The target is a HicB family antitoxin of a type II toxin-antitoxin system from Synechococcales.

Target sequence: MAEWLVNLQVEQLPEGCYLATCASIPGLVAQGRTLTETLEIARDVARELHEARLERGEREAPPALAQSFELPVVLSA

Starting binder sequence: QLRRYQFRLNRDMQKYFARLLAEHNEFSDEEMQKAKIKFVPKLLEAYRKAEDMDREEAKELFFEVFRDALSNYKFYIDESEVDKALEEIDEALQ

This is the structural model for those sequences.
């Protein structure tokens, strides 16, 4: 079970929903009513896309995690 | 309760839509991106309409939107694949 980081581009839509995309994962598009929900959905979608690539034999080693790094997290009240 | 159920619907619609497209290598990365972006406003409209619906009504609305969105790709994605995806979603929502 390997873990790696991806960078999401997130924008807030005029109606107050969030849209997440990812340049390094073509086809990753996720939306939700809160940032937390959008990130959860983006992770699920990214997993589906990754699994589909593995099933097609498109195996790329993900970048290894650095020994130390900064990681922003989303908090909600 | 109802809001959590609607979140699960919205999440699963996006998750399975992505899975179906990704399973078909006939779609270029650009075509997959375009299809998913076109799906977004349809889901947001359904999410808004579902605010006043019970669980079964909301599920039927989201399933209709999902089928309609995928009907544009029936040359590549057979209706039986769409049916199977919705069956899996329905089972997960139990």
């Amino acid at each position: 079970m390997a873990e790696w980081l991806v960078n999401l581009q997130v924008e807030q839509l005029p109606e107050g929903c969030y849209l997440a995309t990812c340049a390094s994962i073509p086809g990753l598009v996720a939306q939700g009513r809160t940032l937390t929900e959008t990130l959860e959905i983006a992770r699920d979608v990214a997993r589906e896309l990754h699994e589909a690539r593995l099933e097609r034999g498109e195996r790329e080693a993900p970048p290894a995690l650095a020994q130390s790094f900064e990681l922003p997290v989303v908090l909600s009240a | 309760q109802l809001r959590r159920y609607q979140f699960r619907l919205n999440r699963d619609m996006q998750k399975y839509f992505a899975r179906l497209l990704a399973e078909h290598n006939e779609f270029s990365d650009e075509e997959m991106q375009k299809a998913k972006i076109k799906f977004v406003p349809k889901l947001l409209e359904a999410y808004r309409k579902a605010e006043d619906m019970d669980r079964e009504e909301a599920k039927e609305l989201f399933f209709e939107v999902f089928r309609d969105a995928l009907s544009n790709y029936k040359f590549y994605i057979d209706e039986s694949e769409v049916d199977k995806a919705l069956e899996e979603i329905d089972e997960a929502l139990q």

Nothing here has been tested at the bench: the structures and all effects on binding are computed predictions.

The first mutant, Leu44→His in the binder's second helix, is predicted to be harmless, though no improvement. Leucine rests against Cys17 and Gln31 on the target's strands, whereas histidine keeps Cys17 and exchanges Gln31 for Glu15. Elsewhere, binder Gln14 gains contact with target Ala30. The site appears to accept a more polar side chain, but the starting design remains the reference, the design on which each mutant is built and against which it is judged.

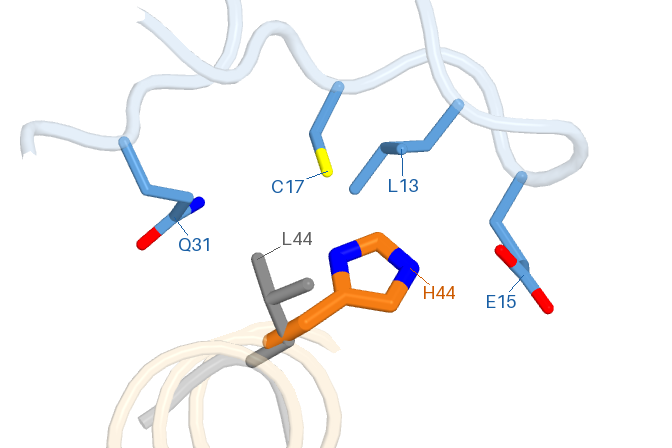
Leu44→His near target Leu13, Glu15, Cys17 and Gln31, with the old side chain in gray, the new one in orange and target residues in blue. Dashes in these pictures mark polar contacts in a single prediction; a bond that most other predictions lack is treated as absent in the text.

With Phe7→Arg + Arg11→Asn, both in the first helix, predicted affinity falls. Phe7 lies across Glu37, Glu40 and Ile41 of a target helix, and arginine retains only Glu37. Asn11 still touches target Ile41 and forms a hydrogen bond to Asp44, but gives up the arginine's salt bridge to Glu40. Either the reduced packing or the lost charge pair could be responsible, and neither replacement is kept.

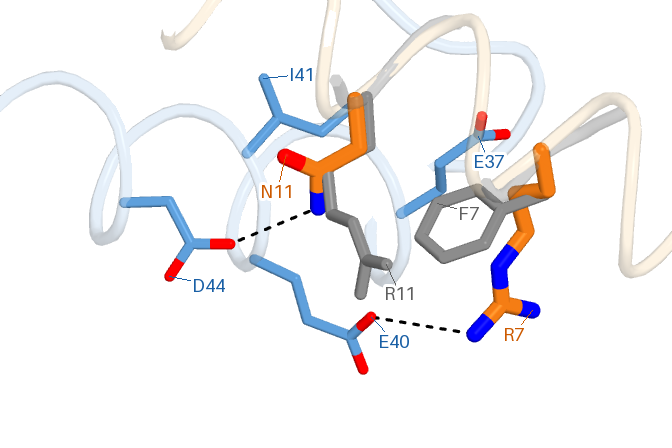
Phe7→Arg + Arg11→Asn beside target Glu37, Glu40, Ile41 and Asp44.

Gln33→Thr, in the second helix, is predicted to boost binding. Both residues form a hydrogen bond to the backbone of Gly27 in a target loop, so the contacts do not explain the gain. One possibility is that the shorter threonine sacrifices less freedom of movement in making the same bond. This mutant becomes the reference.

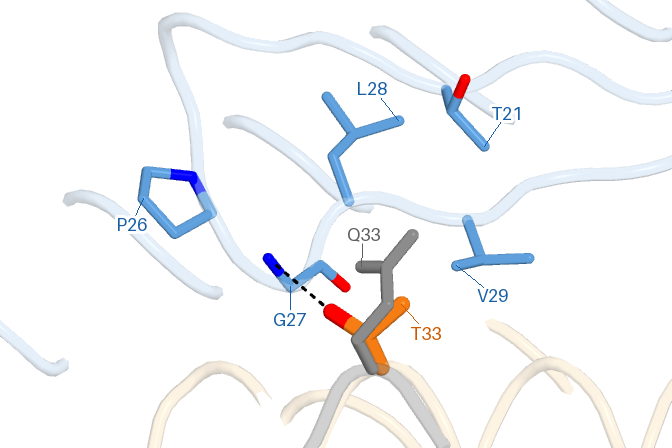
Gln33→Thr with target Thr21, Pro26, Gly27, Leu28 and Val29.

Ala22→Gly, late in the first helix, is predicted to be harmful. The backbone hydrogen bond to target Arg56 survives, and binder Tyr47 even gains one to target Arg33. The cost may instead lie within the binder, since glycine makes the chain more flexible and supports a helix poorly. Alanine stays.

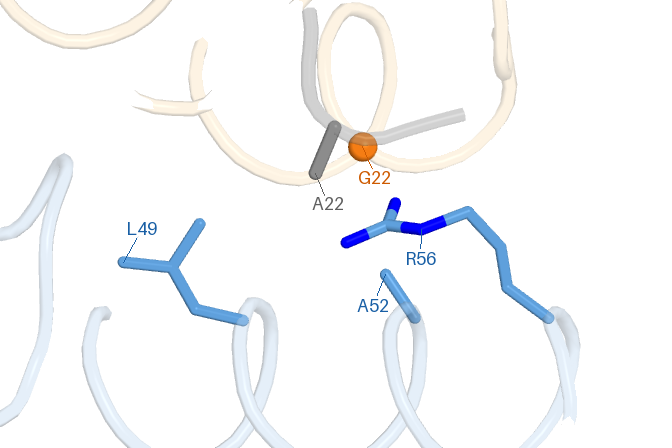
Ala22→Gly near target Leu49, Ala52 and Arg56.

Predicted affinity is essentially unchanged by Phe7→Tyr. The ring still covers target Glu37 and Ile41, and a hydrogen bond takes the place of its packing against Glu40. Meanwhile, binder Arg11 loses its salt bridge to that same glutamate, and binder Lys36 no longer lies against target Gly27. The gain and the losses plausibly cancel, and the reference keeps phenylalanine.

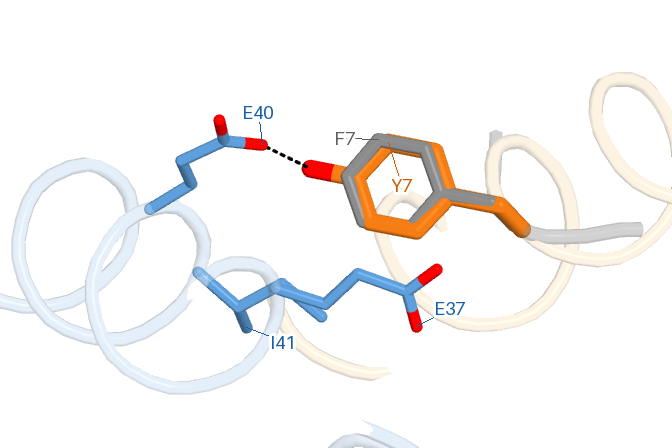
Phe7→Tyr against target Glu37, Glu40 and Ile41.

Asp29→Gln, early in the second helix, is predicted to diminish binding. In the current reference, the aspartate touches target Pro26 and forms a salt bridge with target Arg53. Glutamine preserves the proline contact but has no charge with which to pair the arginine. The negative charge therefore seems to matter, and the replacement is discarded.

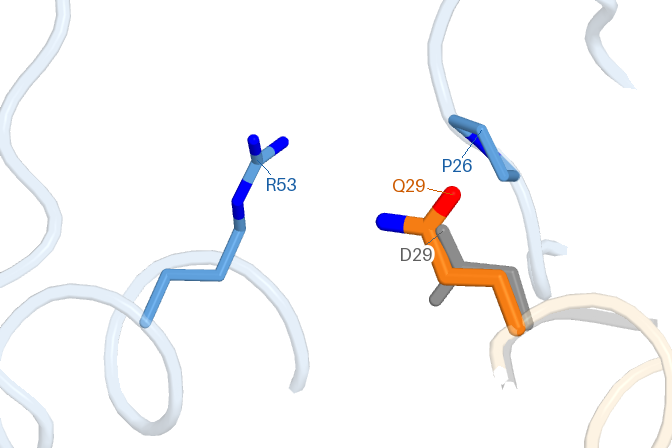
Asp29→Gln with target Pro26 and Arg53.

The double mutant Arg19→Tyr + Met32→Leu is predicted to be harmful. Arg19, in the first helix, lies along target Glu48 and forms a salt bridge with it, while tyrosine only grazes Glu48 and Glu55. In the second helix, methionine brushes target Leu49, and leucine makes equally faint contact with Gly27. The lost salt bridge is the likelier cause, although the pair cannot establish this, and the reference stands.

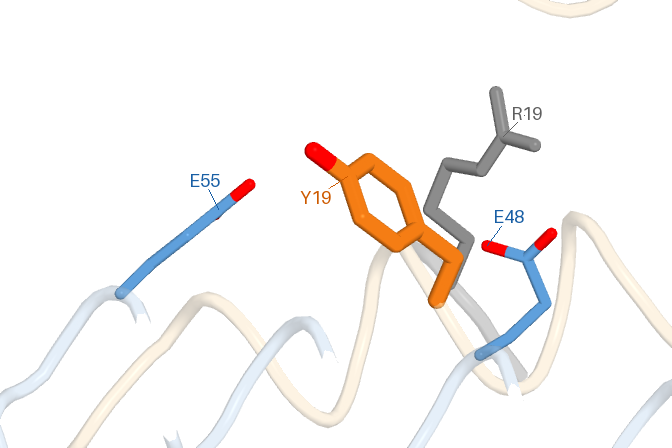
Arg19→Tyr beside target Glu48 and Glu55.

For Glu23→Lys + Tyr47→Arg, predicted affinity rises. Arg47, in the second helix, maintains the tyrosine's contact with target Arg33 despite their shared positive charge, and adds a hydrogen bond to target Gln31. Position 23, in the first helix, has no lasting contact with the target as either residue, though a positive charge may better suit the acidic target helix nearby. Neither replacement can be credited alone, and both pass into the new reference.

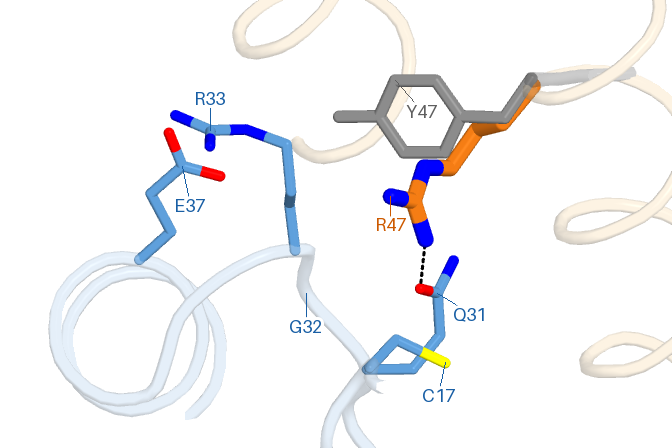
Tyr47→Arg among target Cys17, Gln31, Gly32, Arg33 and Glu37.

Asn10→Arg + Leu43→Phe is predicted to diminish binding. Asn10, in the first helix, makes hydrogen bonds to both the backbone and the side chain of target Gln31. Arginine abandons these for a salt bridge with target Glu37, and brings its charge close to target Arg33. Position 43, in the second helix, only skims Gln31 with either side chain. Elsewhere, binder Arg11 gains a salt bridge to target Asp44, while binder Arg47 loses its packing against Arg33. The new charge pairs apparently fail to make up for the lost contacts and the repulsion, though a cost from the bulkier Phe43 cannot be excluded. Both replacements are dropped.

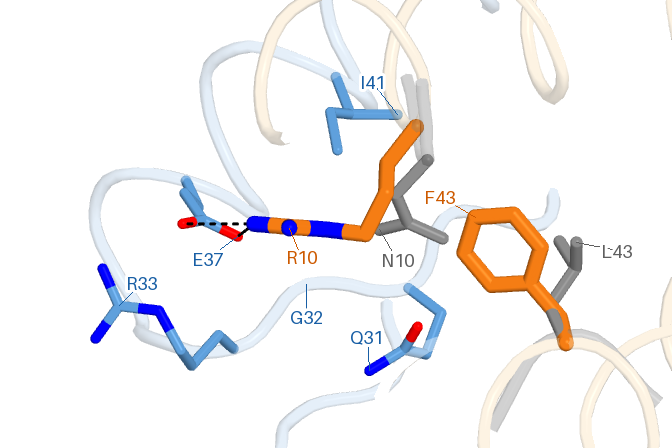
Asn10→Arg + Leu43→Phe near target Gln31, Gly32, Arg33, Glu37 and Ile41.

Phe17→Met, in the first helix, is predicted to be neutral. Neither side chain engages the target consistently, and one hydrophobic residue presumably substitutes adequately for the other. The reference is unchanged.

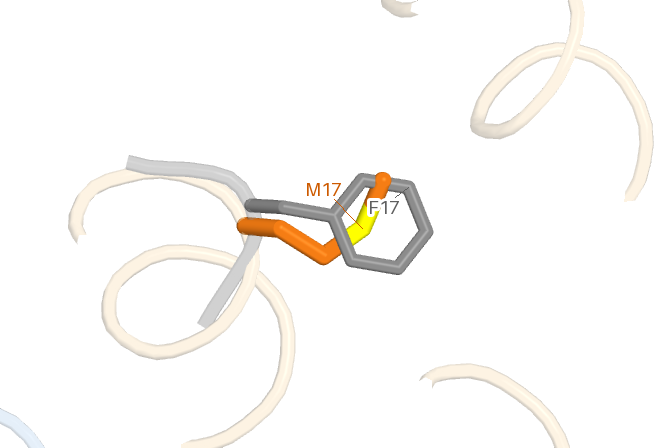
Phe17→Met, with no target residue near enough to be drawn.

Combining Phe7→Tyr + Asn25→Pro leaves predicted affinity about where it was. Tyr7 again keeps target Glu37 and Ile41 and forms a hydrogen bond to Glu40, and again binder Arg11 loses its salt bridge, suggesting that the two compete for this glutamate. In the loop between the helices, proline touches target Arg56 as asparagine does. Binder Met32 gains contact with target Gly27, while near target Arg33, binder Arg3 loses its packing and binder Arg47 brings a like charge close. The pair is not adopted.

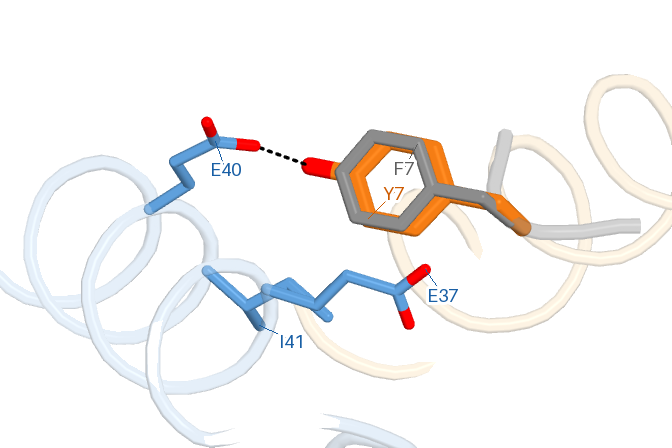
Phe7→Tyr with target Glu37, Glu40 and Ile41.

Lys36→Ser, in the second helix, is predicted to be helpful. Lysine lies against target Gly27 and Val29 and forms a hydrogen bond to the Gly27 backbone, whereas serine retains only the Val29 contact. The lost contacts cannot by themselves account for a gain. A small, uncharged residue may simply fit more easily here than a long lysine, whose charge is costly to shield from water. Ser36 joins the reference.

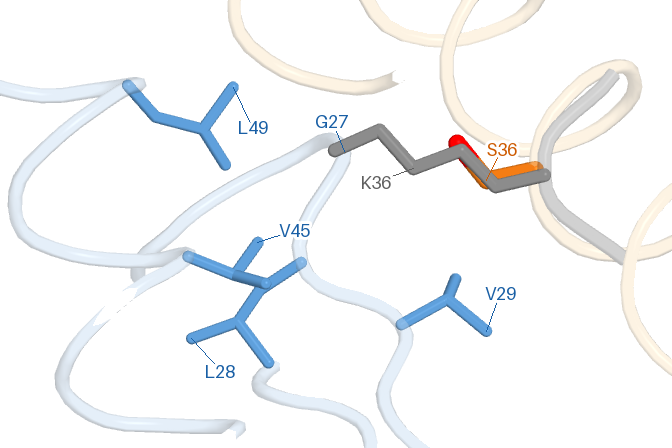
Lys36→Ser near target Gly27, Leu28, Val29, Val45 and Leu49.

Predicted affinity falls with Arg11→Tyr. The ring spreads over target Glu40, Ile41 and Asp44 and makes a hydrogen bond to Asp44, but the salt bridge to Glu40 is gone. Binder Lys15 gains a salt bridge to Asp44, and binder Arg3 loses its packing against target Arg33. This acidic patch seems to value a positive charge above broader packing, so arginine is retained.

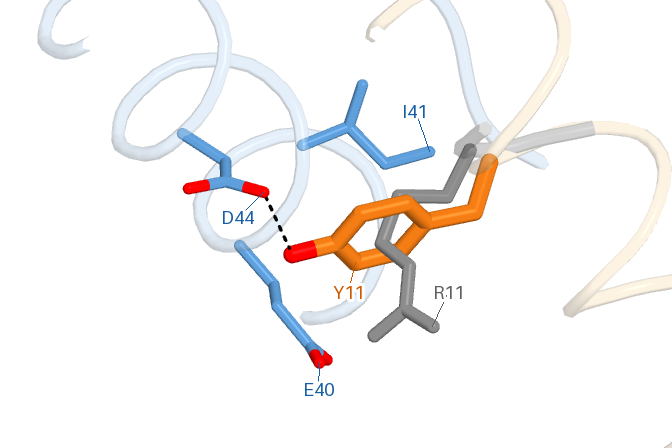
Arg11→Tyr against target Glu40, Ile41 and Asp44.

The charge reversal Glu45→Lys, in the second helix, is predicted to be harmless. Neither residue holds a contact with the target, which probably explains the indifference to charge. The reference stays as it is.

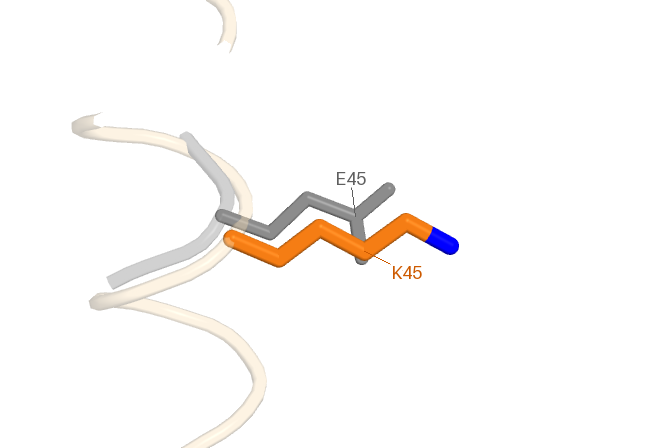
Glu45→Lys, with no target residue within drawing range.

Arg4→Glu + Arg11→Tyr is predicted to be harmful. Position 4, early in the first helix, has no persistent target contact before or after. Tyr11 once more trades the salt bridge with target Glu40 for wider packing and a hydrogen bond to Asp44. In addition, binder Phe7 loses target Glu40, binder Leu44 loses target Gln31, and the charge of binder Arg47 comes close to target Arg33. Since Arg11→Tyr alone lowers predicted affinity, it could account for the result without any contribution from Glu4. Neither is carried forward.

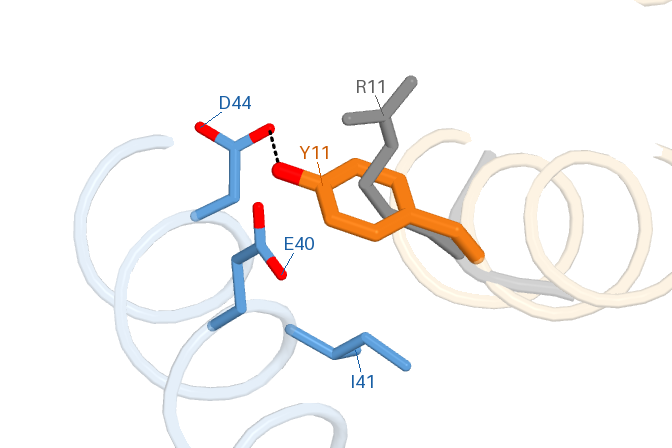
Arg11→Tyr beside target Glu40, Ile41 and Asp44.

Tyr76→Lys makes no appreciable difference to predicted affinity. The position lies in a binder loop, where neither side chain settles against the target, and the replacement is not retained.

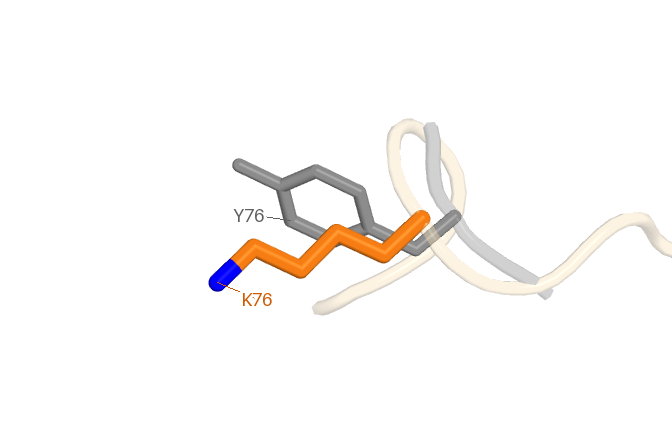
Tyr76→Lys, with no target residue close enough to appear.

The best design is thus the reference carrying Glu23→Lys + Gln33→Thr + Lys36→Ser + Tyr47→Arg. It is predicted to bind far better than the starting design, and its interface is modelled with confidence. In this final model, Lys23 forms a salt bridge with target Glu55, a contact not evident when the lysine is first introduced.

Final binder sequence: QLRRYQFRLNRDMQKYFARLLAKHNEFSDEEMTKASIKFVPKLLEARRKAEDMDREEAKELFFEVFRDALSNYKFYIDESEVDKALEEIDEALQ

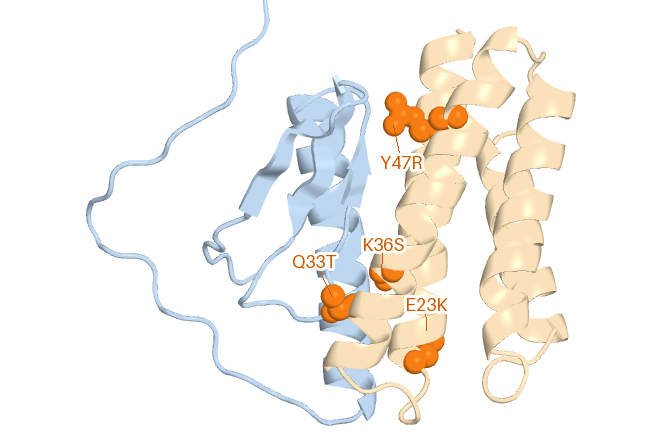
The whole final complex, with the target in pale blue, the binder in pale orange and the side chains that differ from the start as orange spheres.

The predictions favor a binder whose first helix presents positive charges to the target's acidic helix: Arg11 to Glu40, Arg19 to Glu48 and, with less direct support, Lys23 to Glu55. Binder position 7 suits an aromatic ring, phenylalanine or tyrosine, over target Glu37 and Ile41. Target Gln31 is best met by hydrogen-bonding side chains, supplied by binder Asn10, Gln14 and Arg47. In the second helix, the predictions favor an acidic residue at 29 opposite target Arg53, and small polar residues at 33 and 36 against target Gly27 and Val29. Binder Ile37, Val40 and Leu44 provide hydrophobic contact with target Val29, Leu19 and Cys17 respectively, although only position 44 is varied, and it tolerates histidine.

The predictions disfavor removing the charge at binder position 11 or 29 and placing glycine at 22. Tyrosine at 19 and arginine at 7 or 10 are also suspect, though each appears only alongside another replacement. The replacements at 17, 45 and 76, which do not engage the target, bring no predicted benefit.